Biochemist: The site on this bacterial DUF3846 domain-containing protein mixes greasy side chains with lysines and exposed backbone. How does a nanobody cover the grease while satisfying the polar groups? Here are the sequences.

Target: MKEFEVTITETLQKSITVEAATREEAQAMVEEMWDKGDVVLDADHFVGAEFSCNDGQEIEADKPIEVLLVEPGQYARMTTIGSSLEDIQKVVGGYIQEAPFFRDPVTLVCNEEGKISGLPLNRAIRDDDGKIIDVVAGTFFICGAEGDHFSSIPKELQKKYEEKFKKPEAFLKMGRSIMAIPTEPTAANPKPDRKAPGMEL

Starting nanobody: QVQLVETGGGLVQPGGSLKLSCAASGSISVIDFMGWYRQAPGKQRELVATMNNVGITLSEDSVKGRFTISRDNAKNTVYLQMNSLKPEDTAVYYCNADSVAELFEDYWGQGTQVTVSS

Predicted structure:
């Protein structure tokens, strides 16, 4: 999608008959009449219009962005998504919530109603001491937090956040404590003969 | 306003079985964790078994293989099937429920007595 500037030029013409000794004198007389407002052109003197258009510029708000996509039960992965509000709402499956959990110039975007609507628990959010301070429900993504629109996660931060959210997590509660246990995706849990027997749900 | 109601406690001989039920009711829309704790006289309350809303469980070592936790999501009800009961299982058993949406609030039942007499 591009933004264009279209210029409309309208041409007005009016002929004035004057008596003078030379062509140059006649033109100057009419120029003076026009400068003084004695001769005025209006819509009755319209003879045509011309349209011109520039080459246009891409609209930044419509471009795809690179994000870290984090789906419940799956490895986190870098991917490209559309950056419109409609595109982003489709990714999280509803109205969005931005959560500024991080000191880096990134933000977390998730489903606003994910916890209360019963979306699967996804990942723990931890403070600098490693303590769980929140749990995100449903699919979320990490994107850039610069500007007034959604932007790509900065390249220098992609590996950091991919490692941070790499593995899916299972959650259990013991008293007032929540445990987040790293797991493997069900589809990525192959049947090699090296799995420990007796691990059950 | 969440209420937890335990049933199924009682007196049983060693080696016997009981099934505890806990039904949750009230104004909570999603219960993420349900579980069972027990407290014997003079002892601290301890975890027996817990289950999340997708069926992942954790049980205390002393009850593994004997107790089974299960859940009926449609009824917001959690069960504890207790087999091969021993005198040391005698305690008040409490139901617990919790929601990630209300991280710092948990809900407890009034408890049900289980007595295993030798």
């Amino acid at each position: 999608m591009k933004e264009f500037e279209v210029t409309i030029t309208e041409t007005l013409q009016k002929s004035i008959t004057v008596e003078a000794a030379t062509r140059e004198e006649a033109q100057a007389m009419v120029e003076e009449m026009w400068d003084k407002g004695d001769v005025v052109l209006d819509a009755d003197h319209f003879v045509g219009a011309e349209f011109s258009c520039n080459d246009g510029q891409e609209i930044e708000a419509d471009k795809p962005i690179e994000v870290l996509l984090v789906e419940p039960g799956q490895y986190a992965r870098m991917t490209t998504i559309g950056s419109s509000l409609e595109d982003i709402q489709k990714v999280v499956g509803g109205y969005i919530q931005e959560a500024p959990f991080f000191r880096d110039p990134v933000t977390l975007v998730c489903n606003e109603e994910g916890k209360i609507s019963g979306l699967p628990l996804n990942r723990a959010i931890r403070d600098d001491d490693g303590k769980i301070i929140d749990v995100v429900a449903g699919t979320f993504f990490i994107c850039g937090a610069e500007g007034d629109h959604f932007s790509s996660i900065p390249k220098e931060l992609q590996k950091k956040y991919e490692e941070k959210f790499k593995k899916p997590e299972a959650f259990l509660k013991m008293g007032r404590s929540i445990m987040a246990i790293p797991t493997e995706p069900t589809a990525a849990n192959p049947k090699p003969d090296r799995k420990a027997p007796g691990m059950e749900l | 306003q969440v209420q937890l109601v335990e049933t199924g406690g009682g007196l049983v001989q060693p080696g016997g079985s009981l099934k505890l039920s806990c039904a949750a009711s009230g104004s909570i829309s999603v219960i993420d964790f349900m579980g069972w704790y027990r407290q014997a006289p003079g002892k601290q309350r301890e975890l027996v078994a817990t289950m999340n809303n997708v069926g992942i469980t954790l049980s205390e070592d002393s009850v593994k293989g004997r107790f089974t936790i299960s859940r009926d999501n449609a009824k917001n009800t959690v069960y504890l099937q207790m087999n091969s009961l021993k005198p040391e299982d005698t305690a008040v058993y409490y139901c617990n429920a919790d929601s990630v949406a209300e991280l710092f609030e948990d809900y407890w039942g009034q408890g049900t007595q289980v007595t295993v007499s030798s």

Structural biologist: Every structure and outcome here is computed, and none is measured. Numbering runs sequentially along each chain, without an antibody scheme. The nanobody's CDR loops and framework meet the target segment from Phe171 to Gly175, while CDR1 and CDR3 also reach a patch around target Ile116 and Leu121.

Biochemist: What does Asp32Thr in the binder's CDR1 do?

Structural biologist: It is expected to reduce affinity. Aspartate rests against target Leu121, whereas threonine only grazes it. Branching close to the backbone may suit this spot poorly.

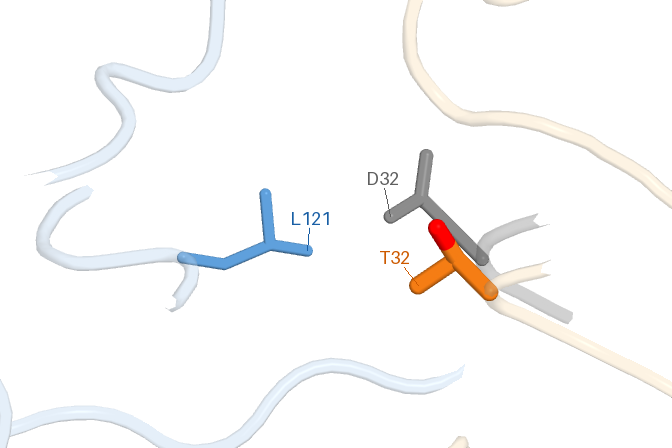
Asp32Thr beside target Leu121, with the old side chain gray, the new one orange and target residues blue. In every panel, a dashed line is a polar contact in that particular model; the text goes by what most predictions agree on, which may be fewer bonds.

Biochemist: How about Asp98Lys, Phe104Ser and Asp106Glu together in CDR3?

Structural biologist: That set is expected to reduce affinity. Binder Asp98 loses its salt bridge to target Lys173, and the new lysine lies against Lys173 and Ile178. Glu106, formerly a marginal contact, takes over the bridge, while position 104 has no lasting contact either way. The pose shifts, adding hydrogen bonds to Lys173 but separating binder Leu47 from target Met174 and binder Val100 from target Lys115. Adjacent positive charges may hurt, though no substitution is isolated.

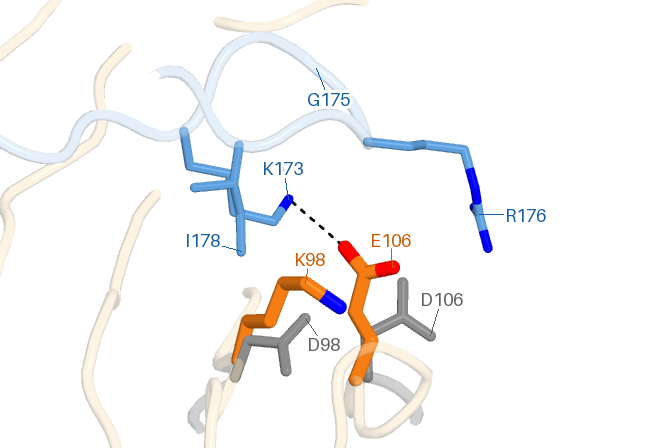
Asp98Lys and Asp106Glu near target Lys173 and Ile178, with the old binder laid onto the new pose.

Biochemist: And Phe33Met in CDR1?

Structural biologist: A large drop in affinity is expected. The phenylalanine ring sits against target Phe171, Leu172 and Lys173, and with methionine no reliable pose emerges. I infer that a flexible chain cannot replace that flat surface.

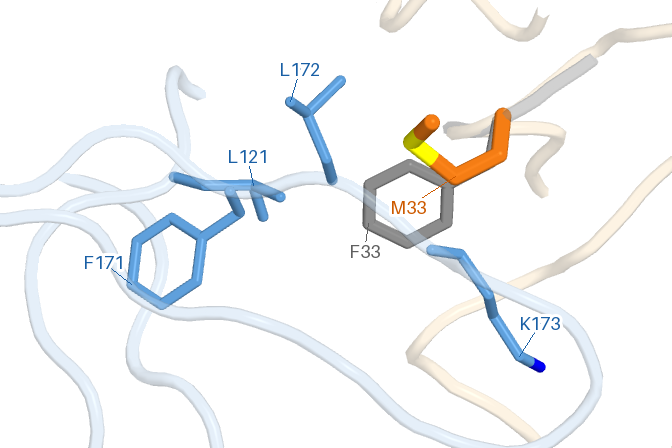
Phe33Met near target Phe171, Leu172 and Lys173, with the variant laid onto the earlier pose.

Biochemist: What about Phe33Tyr with Leu58Arg and Leu103Met?

Structural biologist: They are expected to reduce affinity sharply, and the binder's placement becomes uncertain. Tyrosine adds a hydroxyl to the ring, arginine puts charge where CDR2 meets target Met174, and CDR3's Leu103 starts with only glancing contacts. The blame cannot be divided.

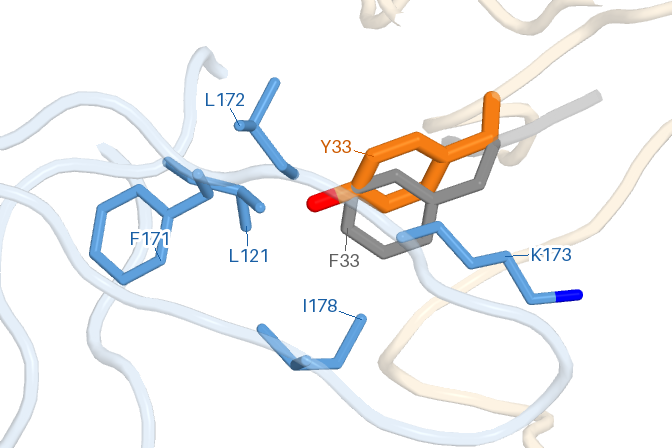
Phe33Tyr near target Phe171, Leu172 and Lys173.

Biochemist: Suppose we combine Ser29Lys, Phe33Trp and Leu58Met?

Structural biologist: Expected affinity falls steeply, with no trustworthy pose. Binder Ser29 only brushes target Ile116 beforehand, and methionine keeps position 58 hydrophobic, so I suspect the larger ring, but this step cannot establish that.

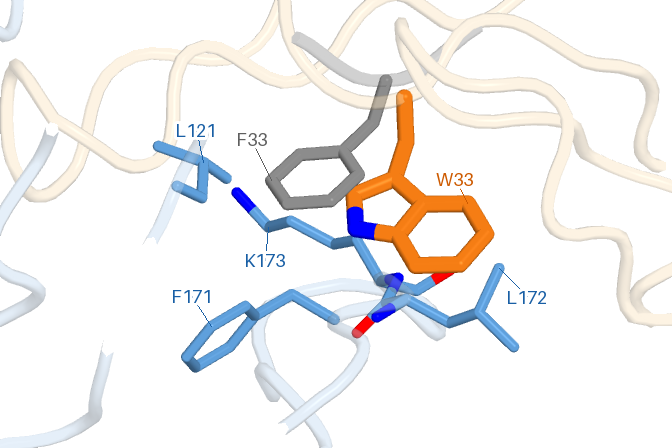
Phe33Trp near target Phe171, Leu172 and Lys173, with the variant laid onto the earlier pose.

Biochemist: Then Leu58Met alone?

Structural biologist: It is expected to leave affinity about the same, so it is not kept. Methionine retains target Met174 and adds Leu172. By itself, it does not account for the preceding loss.

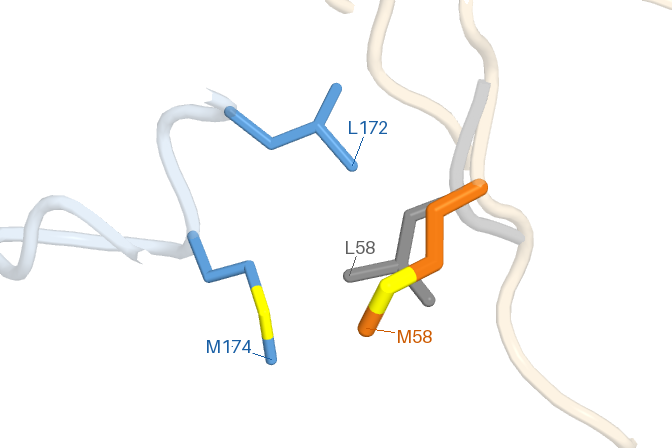
Leu58Met beside target Leu172 and Met174, with the old binder laid onto the new pose.

Biochemist: What does Ile56Phe do in CDR2?

Structural biologist: No real change in affinity is expected. Isoleucine touches target Leu172, and the ring extends to Ala170 and Thr183 too, without evident benefit.

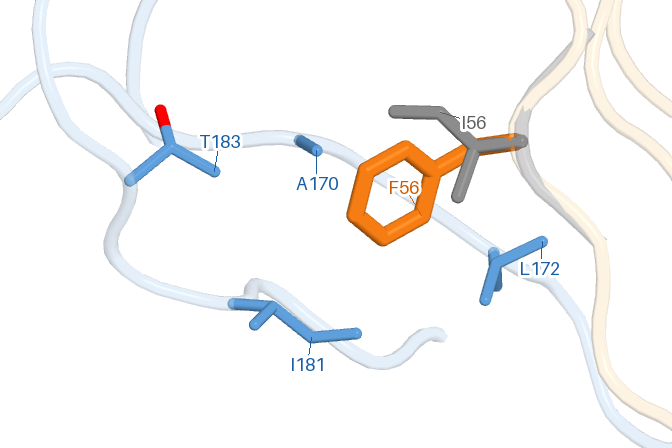
Ile56Phe near target Ala170, Leu172 and Thr183, with the old binder laid onto the new pose.

Biochemist: And Ser29Arg in CDR1?

Structural biologist: Predicted affinity holds about level. Serine skims target Ile116, and arginine finds no consistent partner, so its charge probably stays in solvent.

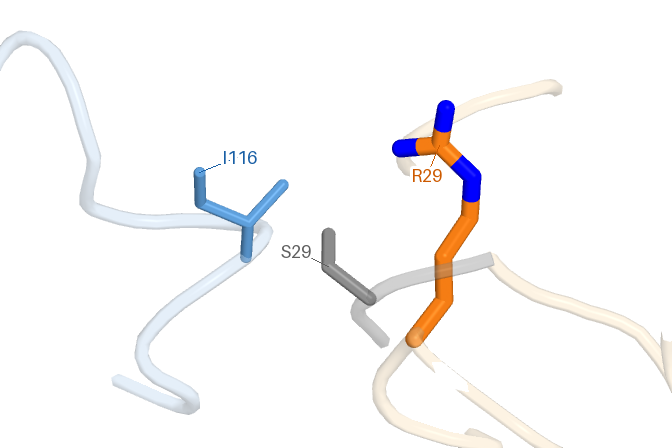
Ser29Arg near target Ile116.

Biochemist: What happens with Thr50Glu in CDR2?

Structural biologist: It is expected to reduce affinity greatly. Threonine hydrogen-bonds to the backbone of target Lys173, and with glutamate there is no dependable pose. Despite the nearby lysine, a longer, charged side chain probably cannot stand in for a small hydroxyl group against backbone.

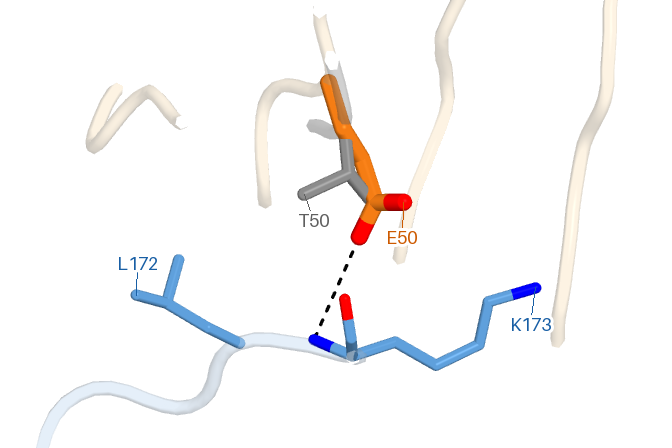
Thr50Glu beside target Leu172 and Lys173.

Biochemist: How do Val30Ile, Phe33Leu and Asp98Asn fare together?

Structural biologist: A severe loss of affinity is expected, and the pose is unresolved. They enlarge the CDR1 residue against target Ile116 and Gly118, remove the aromatic ring, and neutralize the partner of target Lys173. Any could contribute.

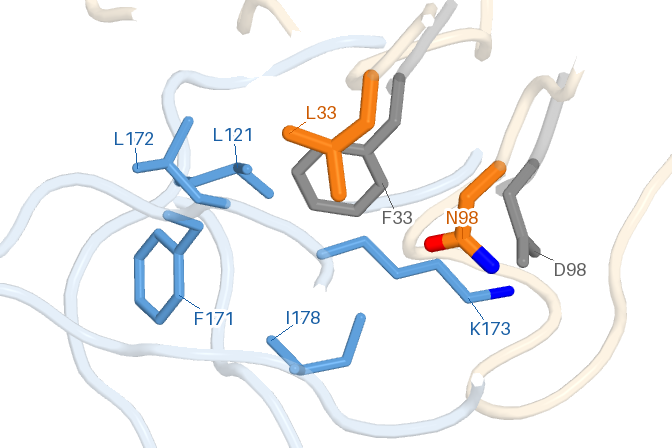
Phe33Leu and Asp98Asn near target Phe171, Leu172 and Lys173.

Biochemist: What about Ile56Val?

Structural biologist: Affinity is expected to stay much the same. Valine still reaches target Leu172, so this position seems to accept smaller and larger hydrophobes alike.

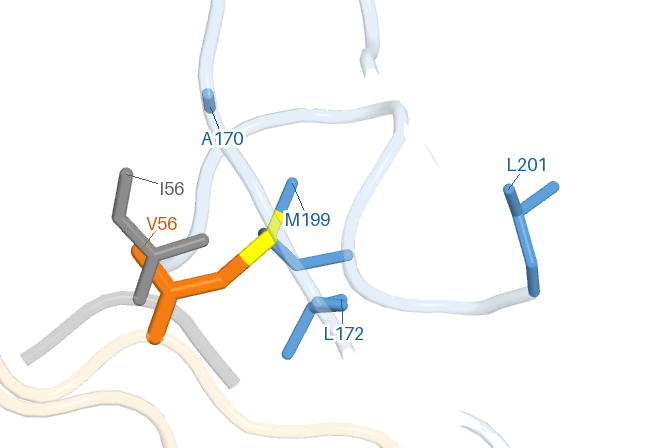
Ile56Val near target Ala170 and Leu172.

Biochemist: And Asn52Tyr in CDR2?

Structural biologist: The predicted effect on affinity is negligible. Asparagine's hydrogen bond to the backbone of target Phe171 gives way to ring contacts with Ala170, Phe171, Leu172 and Ile181. The pose moves, and binder Asn53 bonds to Phe171 backbone to backbone, while binder Tyr37 and Ile56 lose target Gly175 and Leu172, respectively. Gains and losses apparently cancel.

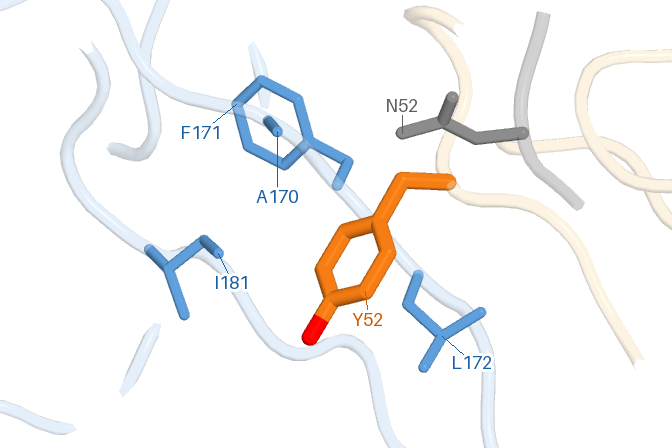
Asn52Tyr near target Ala170, Phe171, Leu172 and Ile181, with the old binder laid onto the new pose.

Biochemist: Does Leu58Val change anything?

Structural biologist: It is expected to make little difference to affinity. Valine keeps target Met174 and adds Leu172, but framework Leu47 loses Met174. The starting nanobody remains the best design so far.

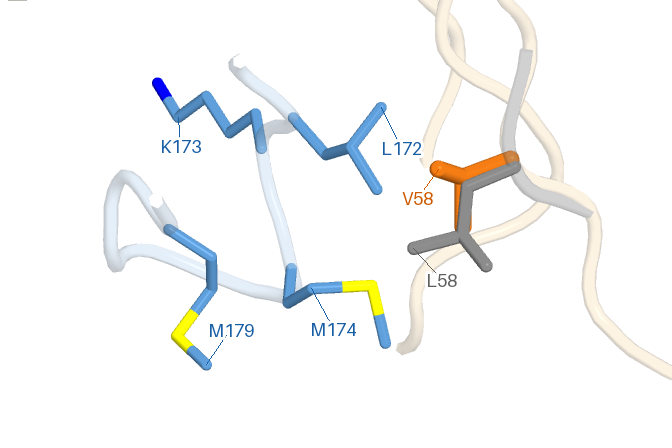
Leu58Val near target Leu172 and Met174.

Biochemist: What about Thr57Ser in CDR2?

Structural biologist: This is expected to enhance affinity, giving a new best design so far. Both residues merely graze target Leu172, so the contacts do not explain the gain.

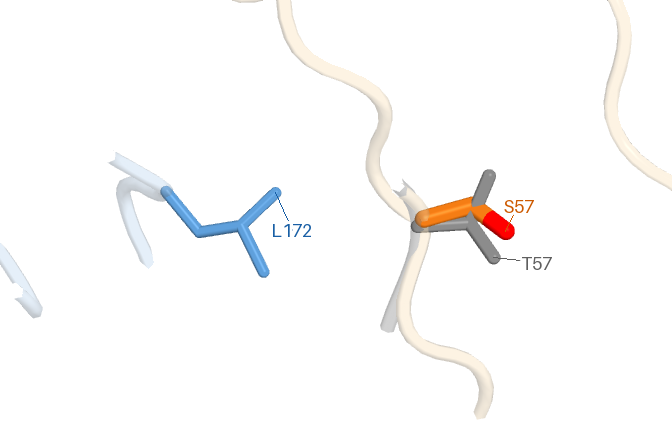
Thr57Ser near target Leu172, with the old binder laid onto the new pose.

Biochemist: On that background, what does Phe33Trp do alone?

Structural biologist: It is expected to reduce affinity drastically, leaving no credible pose. Tryptophan is therefore damaging by itself. Since methionine also fares badly, the surface at target Phe171, Leu172 and Lys173 seems to need phenylalanine's particular size and shape.

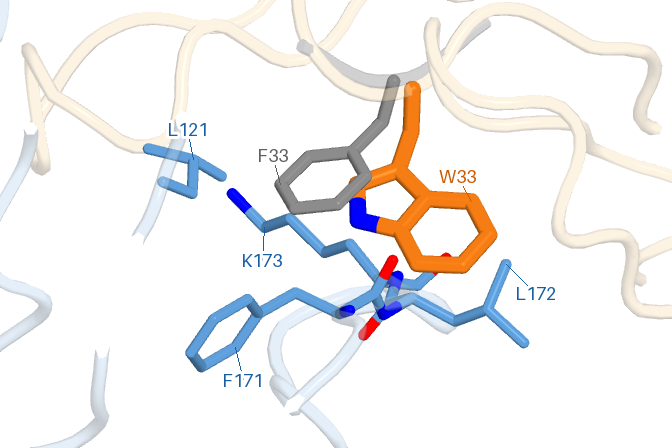
Phe33Trp near target Phe171, Leu172 and Lys173, with the variant laid onto the earlier pose.

Biochemist: And Val30Pro?

Structural biologist: Proline is expected to enhance affinity and joins Ser57 in the best design so far. In the Ser57 design, valine only skims target Lys115, Ile116, Gly118 and Arg194, whereas proline settles against Ile116 and Gly118. Its compact ring may steady CDR1 against that helix end.

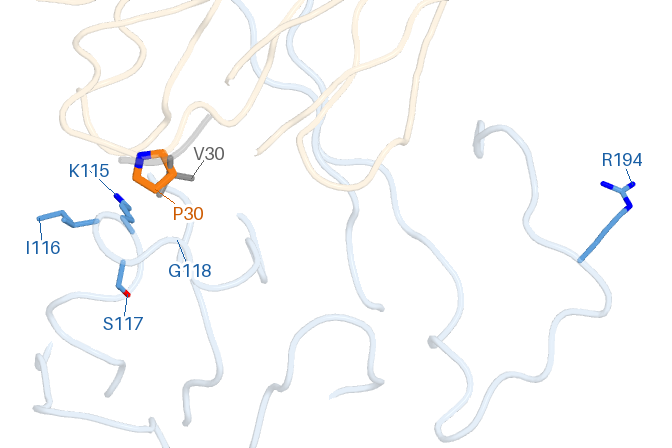
Val30Pro near target Lys115, Ile116, Gly118 and Arg194.

Biochemist: What about Asp32Asn, Val54Ala and Asp106Ser together?

Structural biologist: The trio is expected to enhance affinity and is carried forward. Asn32 keeps the contact with target Leu121, CDR2's position 54 stays clear of the target, and Ser106 gives up aspartate's faint contacts with target Lys173, Gly175 and Arg176. Binder Glu105 gains a hydrogen bond from its backbone to Lys173. Removing charge beside a leucine could help, but no single substitution earns the credit.

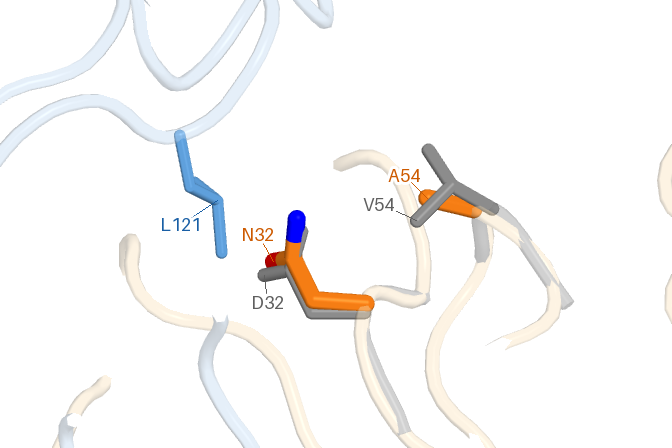
Asp32Asn and Val54Ala, with target Leu121.

Biochemist: And Val100Leu in CDR3?

Structural biologist: Expected affinity drops markedly, so valine stays. Leucine keeps target Leu121 but trades Lys115 for Val135. Binder Asn32 loses Leu121, and binder Leu103 loses both its contact with target Asp134 and its backbone hydrogen bond to Lys173. The extra bulk probably displaces neighboring loop residues.

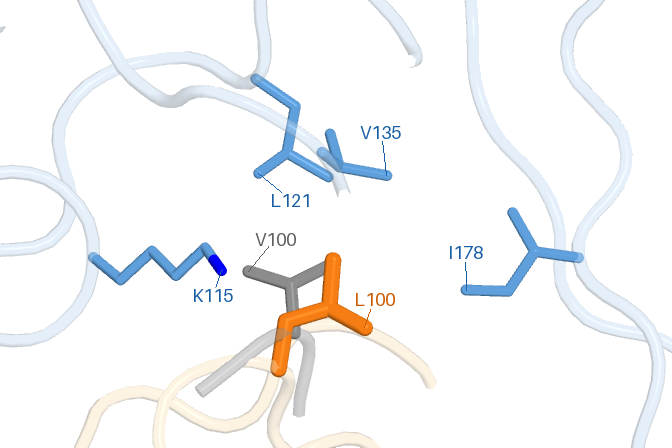
Val100Leu among target Lys115, Leu121 and Val135.

Biochemist: Which design is best overall?

Structural biologist: The one with Val30Pro, Asp32Asn, Val54Ala, Thr57Ser and Asp106Ser. It is expected to enhance affinity greatly over the start, and its interface is confidently modelled.

Final nanobody: QVQLVETGGGLVQPGGSLKLSCAASGSISPINFMGWYRQAPGKQRELVATMNNAGISLSEDSVKGRFTISRDNAKNTVYLQMNSLKPEDTAVYYCNADSVAELFESYWGQGTQVTVSS

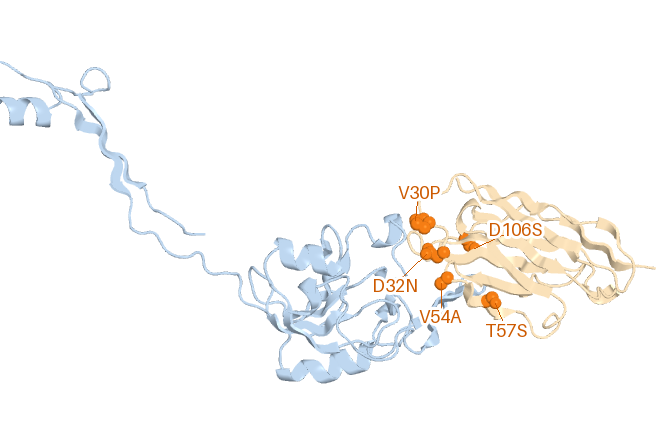
The final complex, with the target pale blue, the binder pale orange and the substituted side chains as orange spheres.

Biochemist: So what does this target want from a binder?

Structural biologist: The predictions favor phenylalanine at binder position 33 against target Phe171 to Lys173, and small, neutral threonine at 50 bonding to target backbone. Binder Tyr37 and Asn52 add backbone bonds, though tyrosine is tolerated at 52, and Leu47 covers target Met174. Target Lys173 is a hub, met by binder Asp98 and the backbones of Leu103 and Glu105. On the other patch, compact residues are favored: binder Pro30 against target Ile116, and Asn32 and Val100 against target Leu121. Serine is preferred at binder 57, while 56 and 58 accept several hydrophobes. The predictions argue against replacing Phe33, placing glutamate at 50, threonine at 32 or leucine at 100, and, less certainly, giving up the negative charge at 98.